The target was a CRISPR associated protein Cas6 C-terminal domain-containing protein from Bacillales, possibly a single domain of it: MRVICSFQVKKLPLHYRMAIVSIMKESIRASSEEYYEKLYMNQKTKPFVFSPFLKNFCLKGDEIELDELRVIVSSPDYEFLLHLYNGLQSKKRFEYKGYEFIRRKIVMGEEKKITSSAVIFRTLSPLLIEDEKKIPIAPDDPNYEKHINYLADTILYEYREKGLYRPLTVRPIRFKKTVIKESNHQFTEKYGEQQHLYFTAYHGLFKVSGEPADLQLLYQLGLSKRRNQGFGMLEVEEVKE

The starting design was a 77-residue minibinder: MKSEREILLDIGLKIAKEKGLDVEEVRKTFEKYTKEYEENSKFSDRDIFKLMMFILRHFNDKGSTVTIGGKEFKFDN

In silico complex, binder last:
């Protein structure tokens, strides 16, 4: 299921994904302190992915000027989505490091049902795929399919305690490299210095063949490292046999 | 195995309890409207989710009108 939240915001920092993470945490906490503790007082990856959309953005030095921030959140987990929706509805204004966000409408997004053994996915947020040494890999890497299968198996196992029903076949169609700049908030607060984390990720299209139930969950959970930080959200471009 | 309706009800009642709302009235309202509309149209998971969210807001704010499955509801105060 998908939830879309729009924000009136004039400016964002370059590391704006951390602002979205902060807003989501604050919203979950506003809905339920008990659920917030259950969700965030552990090291587990949470059962969601998101994609930011910056309407009419322009880079101005170390800031981004824009008309609107839209955040699309996808999850198969109704408990997560109900708490997120409830928390977002309960607050009109959010703040992150002096940047103000005025919440606009919250709507339910469209979600396709995958009933076929093959699909073309388009990235809504870029894919961060890593090797066993946590080094980002490109879609043209000869081991790309192997690492996707390992990652997908892990994502599904974490969610349902069962990995892939069968291996994925993955064919990259078209990808563009992107470098995403983020901030280590804890380090910056502790030392008073701003440090940036850089992630090499890829936007594009790829064909996936596999079990329809696995494809549906990967579509809902996302297919990337750092899904909870806005990487790996997918859209169904085409369903194929 | 619980249906999507049962899962959403359980979670919604848990939210209602934590917010100090009347849990039994939330249950009765959800069950009433899901039963009445299942006779005339099939609710999607999206519709059932939306219904639970509007019930919780109604008991908190009162006087809400909502459209679900193409039908308009007005909850009694």
């Amino acid at each position: 299921m998908r939830v879309i939240c729009s924000f009136q915001v004039k400016k964002l920092p370059l590391h704006y994904r951390m602002a979205i993470v902060s807003i989501m945490k604050e919203s979950i906490r506003a809905s339920s302190e008990e659920y917030y503790e259950k969700l965030y007082m552990n090291q587990k990856t949470k059962p969601f992915v998101f994609s930011p959309f910056l309407k009419n953005f322009c880079l101005k030095g170390d800031e981004i000027e824009l008309d609107e921030l839209r955040v699309i959140v996808s999850s198969p987990d109704y408990e997560f989505l109900l708490h997120l929706y409830n928390g977002l509805q309960s607050k009109k204004r959010f703040e992150y490091k002096g940047y103000e966000f005025i919440r606009r409408k919250i709507v339910m997004g469209e979600e396709k049902k995958i009933t076929s053994s093959a699909v073309i996915f388009r990235t809504l947020s870029p894919l961060l795929i890593e090797d066993e040494k946590k080094i980002p890999i490109a879609p043209d890497d000869p081991n790309y399919e192997k690492h996707i299968n390992y990652l997908a198996d892990t994502i599904l196992y974490e969610y349902r305690e069962k990995g892939l029903y069968r291996p994925l076949t993955v064919r990259p169609i078209r990808f563009k490299k992107t470098v995403i700049k983020e901030s280590n908030h804890q380090f910056t607060e502790k030392y008073g210095e701003q440090q940036h984390l850089y992630f090499t990720a890829y936007h594009g299209l790829f064909k996936v063949s596999g079990e329809p139930a696995d494809l549906q969950l990967l579509y809902q959970l996302g297919l990337s490292k750092r899904r909870n930080q806005g990487f790996g959200m997918l859209e169904v471009e085409e369903v194929k046999e | 195995m619980k249906s999507e309706r049962e899962i959403l009800l359980d979670i919604g009642l848990k939210i209602a309890k934590e917010k100090g709302l009347d849990v039994e009235e939330v249950r009765k309202t959800f069950e009433k409207y899901t039963k009445e509309y299942e006779e005339n149209s099939k609710f999607s998971d999206r519709d059932i989710f939306k219904l639970m969210m509007f019930i919780l807001r109604h008991f908190n704010d009162k006087g809400s009108t909502v459209t679900i499955g193409g039908k308009e509801f007005k909850f009694d105060n």

The site centred on a target helix bearing Tyr78, Glu79, Leu81, Leu82 and Tyr85, with the strand residues Met1 and Met108 nearby. The binder's first helix met it through Leu8, Ile11 and Ile15, and its third through Phe49, Met52 and Met53. All structures and binding changes here were computed, not measured. Each mutant was compared with its parent, the best design up to that point.

Arg46Gln was predicted to leave binding about the same. In the binder's third helix, arginine had rested against target Met108 and hydrogen-bonded to its backbone. Glutamine instead touched target Met1 and bonded to the backbone of target Gly109, apparently an even trade. Arginine was retained.

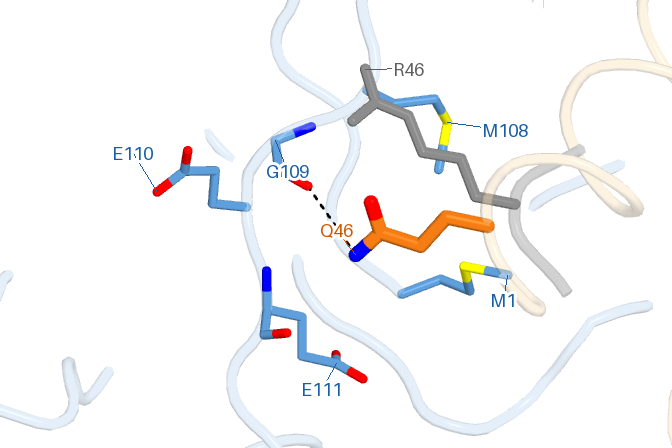
Arg46Gln near target Met1, Met108 and Gly109, with the old side chain gray, the new one orange and target residues blue. Throughout, dashed lines are the polar contacts of just the one model drawn; the text counts only contacts that most of the models share.

Phe49His made the modelled interaction weaker. The phenylalanine, also in the third helix, had lain among target Met1, Leu81, Leu82 and Met108. The mutant could not be placed reliably, but a smaller, polar ring probably suited this hydrophobic cluster poorly.

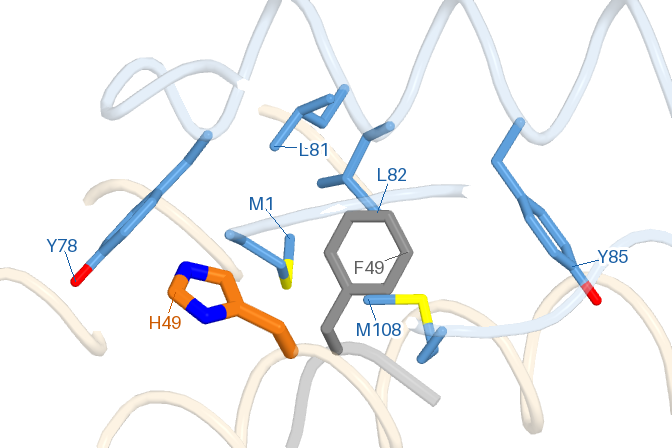
Phe49His with target Met1, Leu81, Leu82 and Met108.

Leu8Tyr was predicted to impair binding. From the first helix, leucine had contacted target Tyr78 and Leu82. With tyrosine the binding geometry was uncertain, perhaps because a rigid ring with a hydroxyl could not occupy the same space.

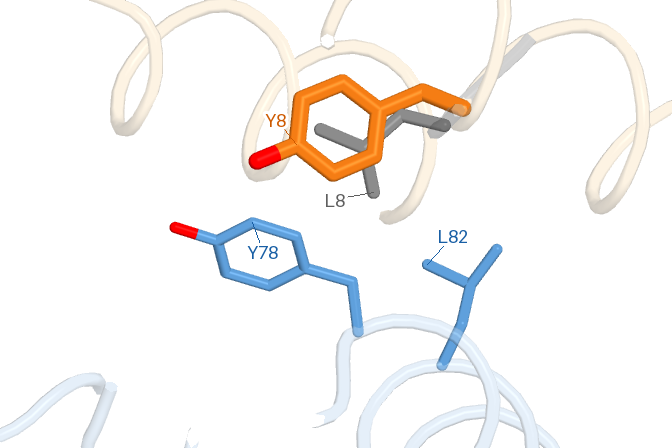
Leu8Tyr beside target Tyr78 and Leu82.

Phe49Ser was less likely to bind, by the model. No dependable arrangement emerged, and a short, polar serine could hardly have covered the target methionines and leucines that phenylalanine reached. Together with the histidine mutant, this suggested a need for a large nonpolar side chain.

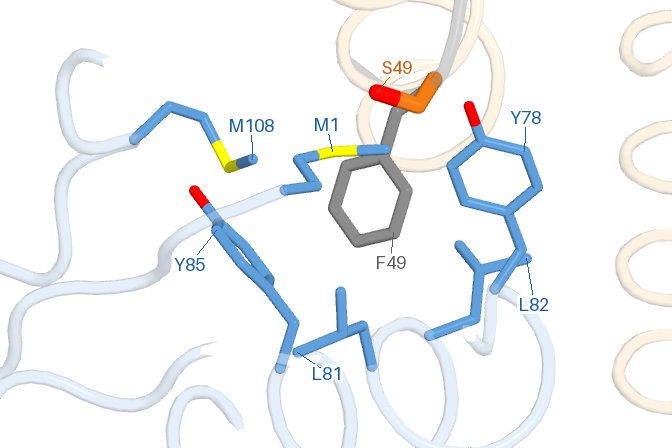
Phe49Ser laid onto the earlier design's pose, among target Met1, Leu81, Leu82 and Met108.

Ile11Ala was predicted to improve binding, and this mutant became the parent. Alanine kept the first helix in contact with target Tyr78 and Glu79 but no longer reached Leu82. Elsewhere, binder Arg46 gained a salt bridge to target Glu110 and binder Lys50 met target Met108, while binder Lys19 and Asp45 lost hydrogen bonds to target Ala30 and Tyr78, respectively. Removing bulk may have let the whole binder settle differently.

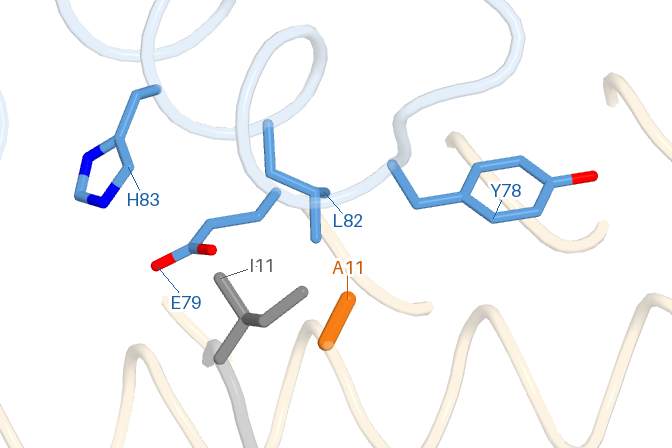
Ile11Ala with target Tyr78, Glu79, Leu82 and His83.

Glu18Lys made little difference to expected affinity and was not kept. This first-helix glutamate had sat near the like charges of target Glu34 and Glu79, whereas lysine hydrogen-bonded to the target backbone at Ala30 and Ser31. Packing shifted elsewhere, and salt bridges from binder Lys14 and Arg46 to target Glu79 and Glu110 disappeared, possibly cancelling any benefit.

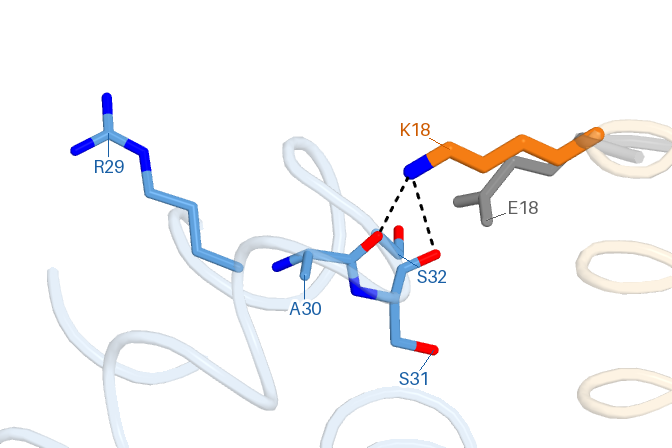
Glu18Lys near target Ala30, Ser31 and Ser32, with the old binder laid onto the new pose.

Ala11Lys was expected to reduce affinity. Lysine formed a salt bridge with target Glu79 but gave up alanine's contact with target Tyr78. Since alanine had now outperformed both isoleucine and lysine, small size seemed to matter more here than charge pairing.

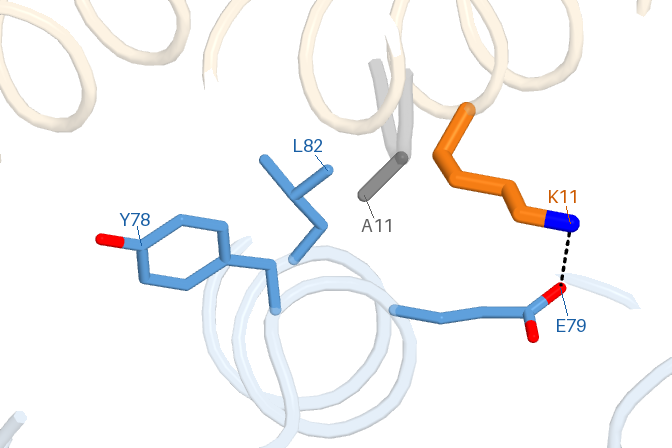
Ala11Lys beside target Tyr78, Glu79 and Leu82.

With Leu8Gly, the modelled interaction became far weaker. Glycine removed the side chain that had spanned target Tyr78 and Leu82, and the binder's placement became unclear. Its flexible backbone may also have destabilized the first helix.

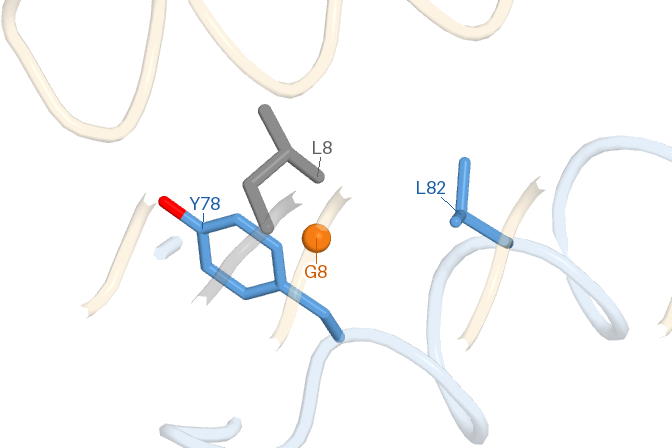
Leu8Gly with target Tyr78 and Leu82.

Lys14Arg left predicted binding essentially unchanged, so lysine stayed. Both residues formed a salt bridge from the first helix to target Glu79. Arginine avoided lysine's closeness to the positive target Lys38 but lost its packing against Glu79, and some neighbouring contacts shifted. Either positive side chain appeared adequate.

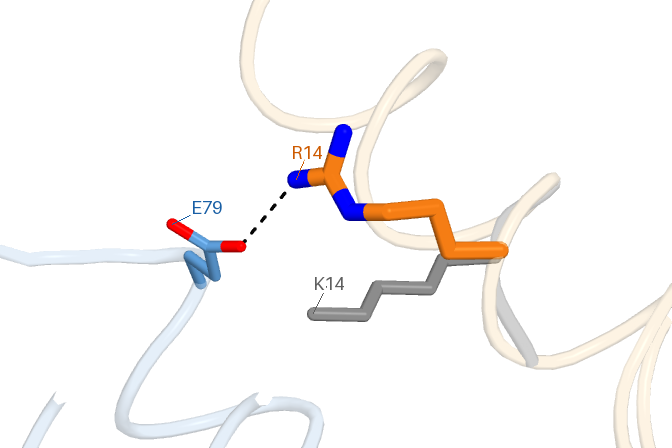
Lys14Arg and target Glu79, with the old binder laid onto the new pose.

Lys19His was predicted to boost binding greatly and was carried forward. Histidine made the same hydrogen bond from the first helix to the backbone of target Ser31 that lysine had made. Binder Arg57 gained a bond to the backbone of target Asn86, while binder Arg46 lost its salt bridge to target Glu110. These modest changes did not explain so large an effect.

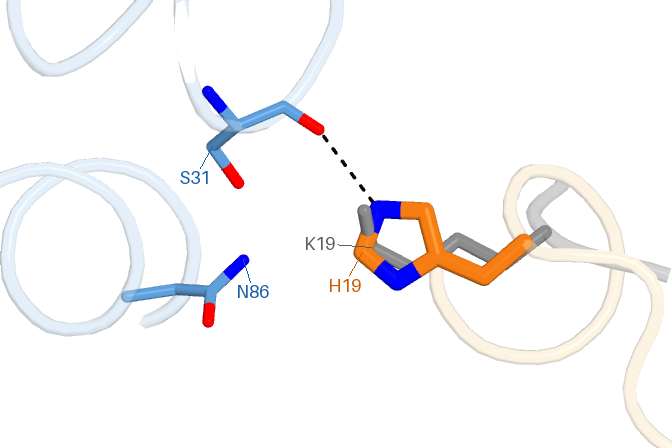
Lys19His with target Ser31 and Asn86.

Met53Ala strengthened the modelled interaction and joined the parent. Methionine had extended from the third helix over target Leu82, Tyr85 and Asn86. Alanine still touched Tyr85, and its backbone hydrogen-bonded to Asn86. Binder Ile15 and Arg57 gained packing against target Glu79 and Asn86, although binder His19 lost its bond to target Ser31, and Arg57 lost those to target Gln89 and the Asn86 backbone. A shorter side chain plausibly let the helix approach more closely.

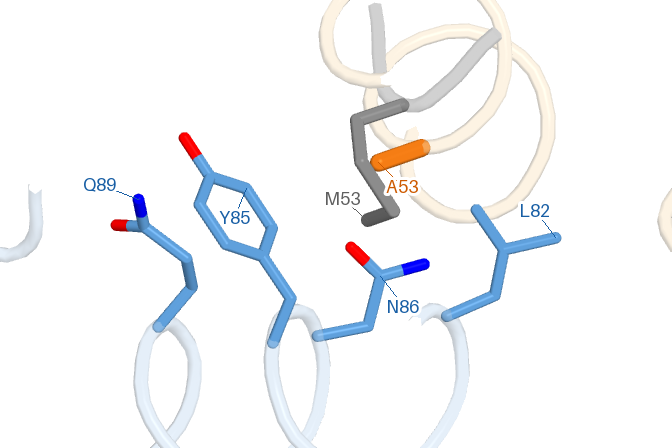
Met53Ala with target Leu82, Tyr85, Asn86 and Gln89.

Lys50Leu was about as likely to bind as its parent, by the model, and was not adopted. Leucine preserved this third-helix position's contact with target Met108 and added target Tyr85, but binder Phe49 lost touch with target Tyr78. Hydrophobic contact seemed to have been redistributed with no net benefit.

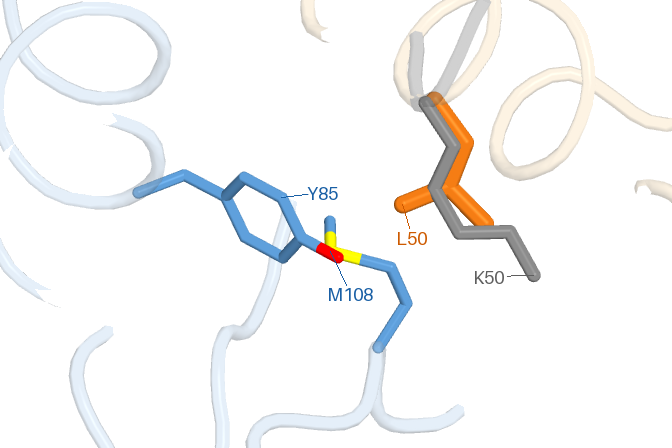
Lys50Leu beside target Tyr85 and Met108.

Glu18Lys, tried again on the current parent, was predicted to diminish binding. Lysine replaced a negative charge near target Glu79 and formed a salt bridge with target Glu34, but it also approached target Lys38. That repulsion may have outweighed the gain. The same substitution had been neutral earlier, with different contacts, so its effect appeared to depend on the surrounding design.

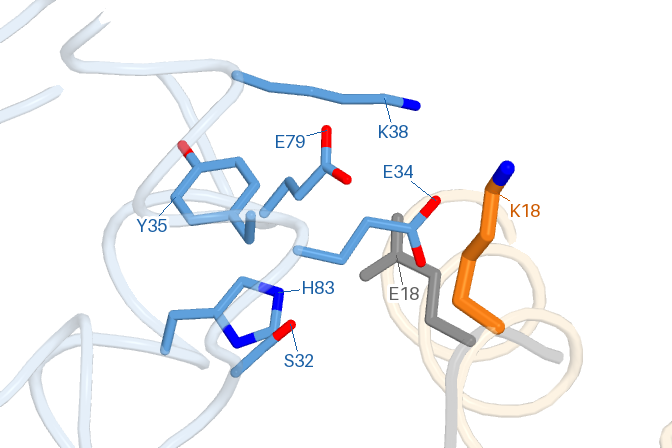
Glu18Lys among target Glu34, Lys38 and Glu79.

Lys74Arg had no appreciable effect on predicted binding, and the parent stood. The position lay in the binder's second strand, where neither side chain made lasting contact with the target.

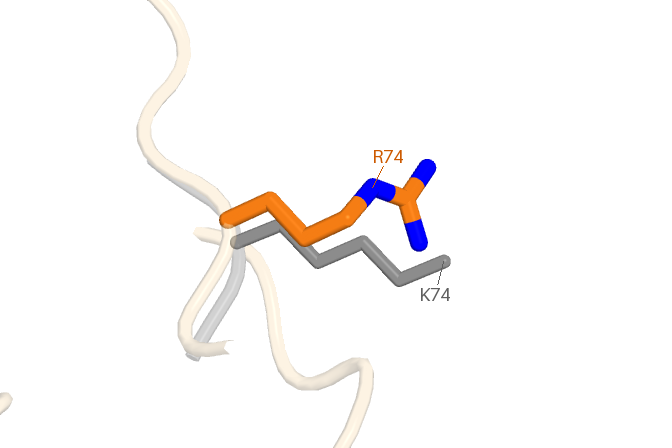
Lys74Arg, with no target residue close enough to be drawn.

Gly12Ile was expected to reduce affinity sharply. Glycine in the first helix had only grazed target Leu82, and the mutant had no trustworthy docked position. What looked like a gap to fill probably offered too little room for a branched side chain.

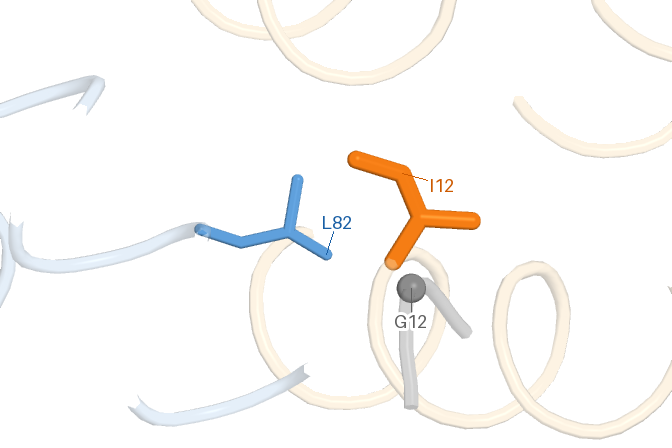
Gly12Ile beside target Leu82.

After Glu4Asp, the modelled interaction was about as strong as before. Near the start of the first helix, the shorter aspartate kept the hydrogen bond to target Tyr78 and also lay against that residue. Either carboxylate seemed to serve, and glutamate remained.

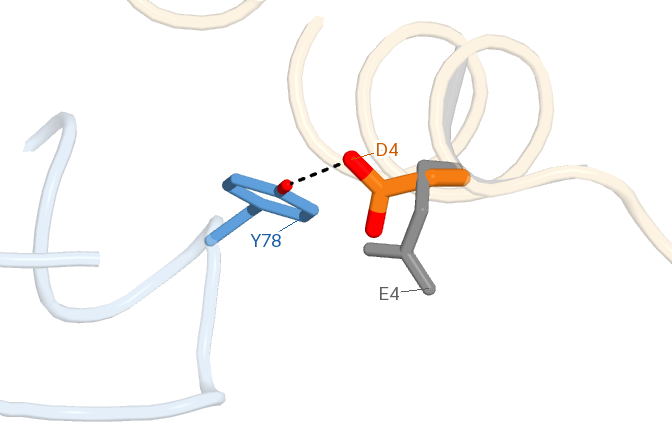
Glu4Asp with target Tyr78.

Leu8Trp was far less likely to bind, by the model. Leucine's contacts with target Tyr78 and Leu82 gave way to an uncertain complex, possibly because the indole was too bulky. With tyrosine and glycine also disfavored, this position appeared to tolerate neither a large ring nor the loss of its side chain.

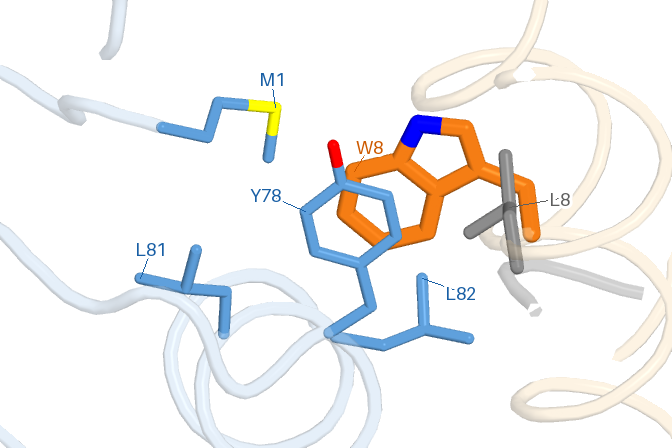
Leu8Trp with target Met1, Tyr78, Leu81 and Leu82.

Leu56Met was predicted to impair binding severely. Methionine still reached target Leu82 from the third helix, but binder Ala53 and Arg57 both lost their hydrogen bonds to target Asn86. The longer, unbranched side chain may have displaced this part of the helix, conservative though the substitution looked.

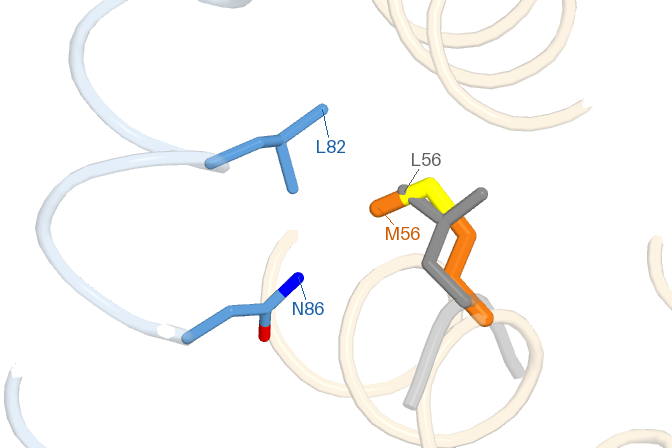
Leu56Met beside target Leu82 and Asn86.

The best design carried Ile11Ala, Lys19His and Met53Ala, and was predicted to bind far better than the starting one: MKSEREILLDAGLKIAKEHGLDVEEVRKTFEKYTKEYEENSKFSDRDIFKLMAFILRHFNDKGSTVTIGGKEFKFDN

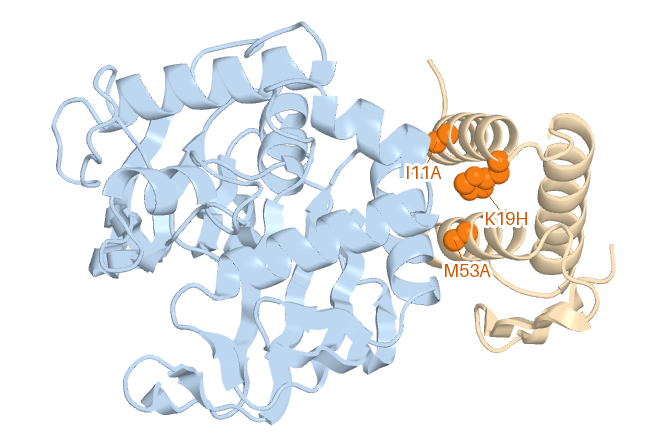
The whole final complex, with the target pale blue, the binder pale orange and the side chains that differ from the start as orange spheres.

Overall, the predictions favored a closely fitted hydrophobic face around target Tyr78 and Leu82. On the binder, that meant a medium-sized leucine at position 8, a branched leucine at 56 and a large nonpolar ring at 49, which also reached target Met1, Leu81, Tyr85 and Met108. Binder Ile15 and Met52 added to this packing but were never varied. Between these larger residues, the model preferred small ones: alanine at 11 and 53, and glycine at 12.

Around that core, the favored design placed an acid at binder position 4 against target Tyr78 and a positive charge at 14 against target Glu79, with hydrogen bonds from binder Ala53 and Arg57 to target Asn86. Histidine was strongly preferred to lysine at binder position 19, for reasons the contacts left unclear. The predictions argued against bulk at binder positions 11 and 12, large rings or glycine at 8, smaller polar residues at 49 and methionine at 56. They also disfavored lysine at 11 and, in the later parent, at 18, even though each made a new salt bridge.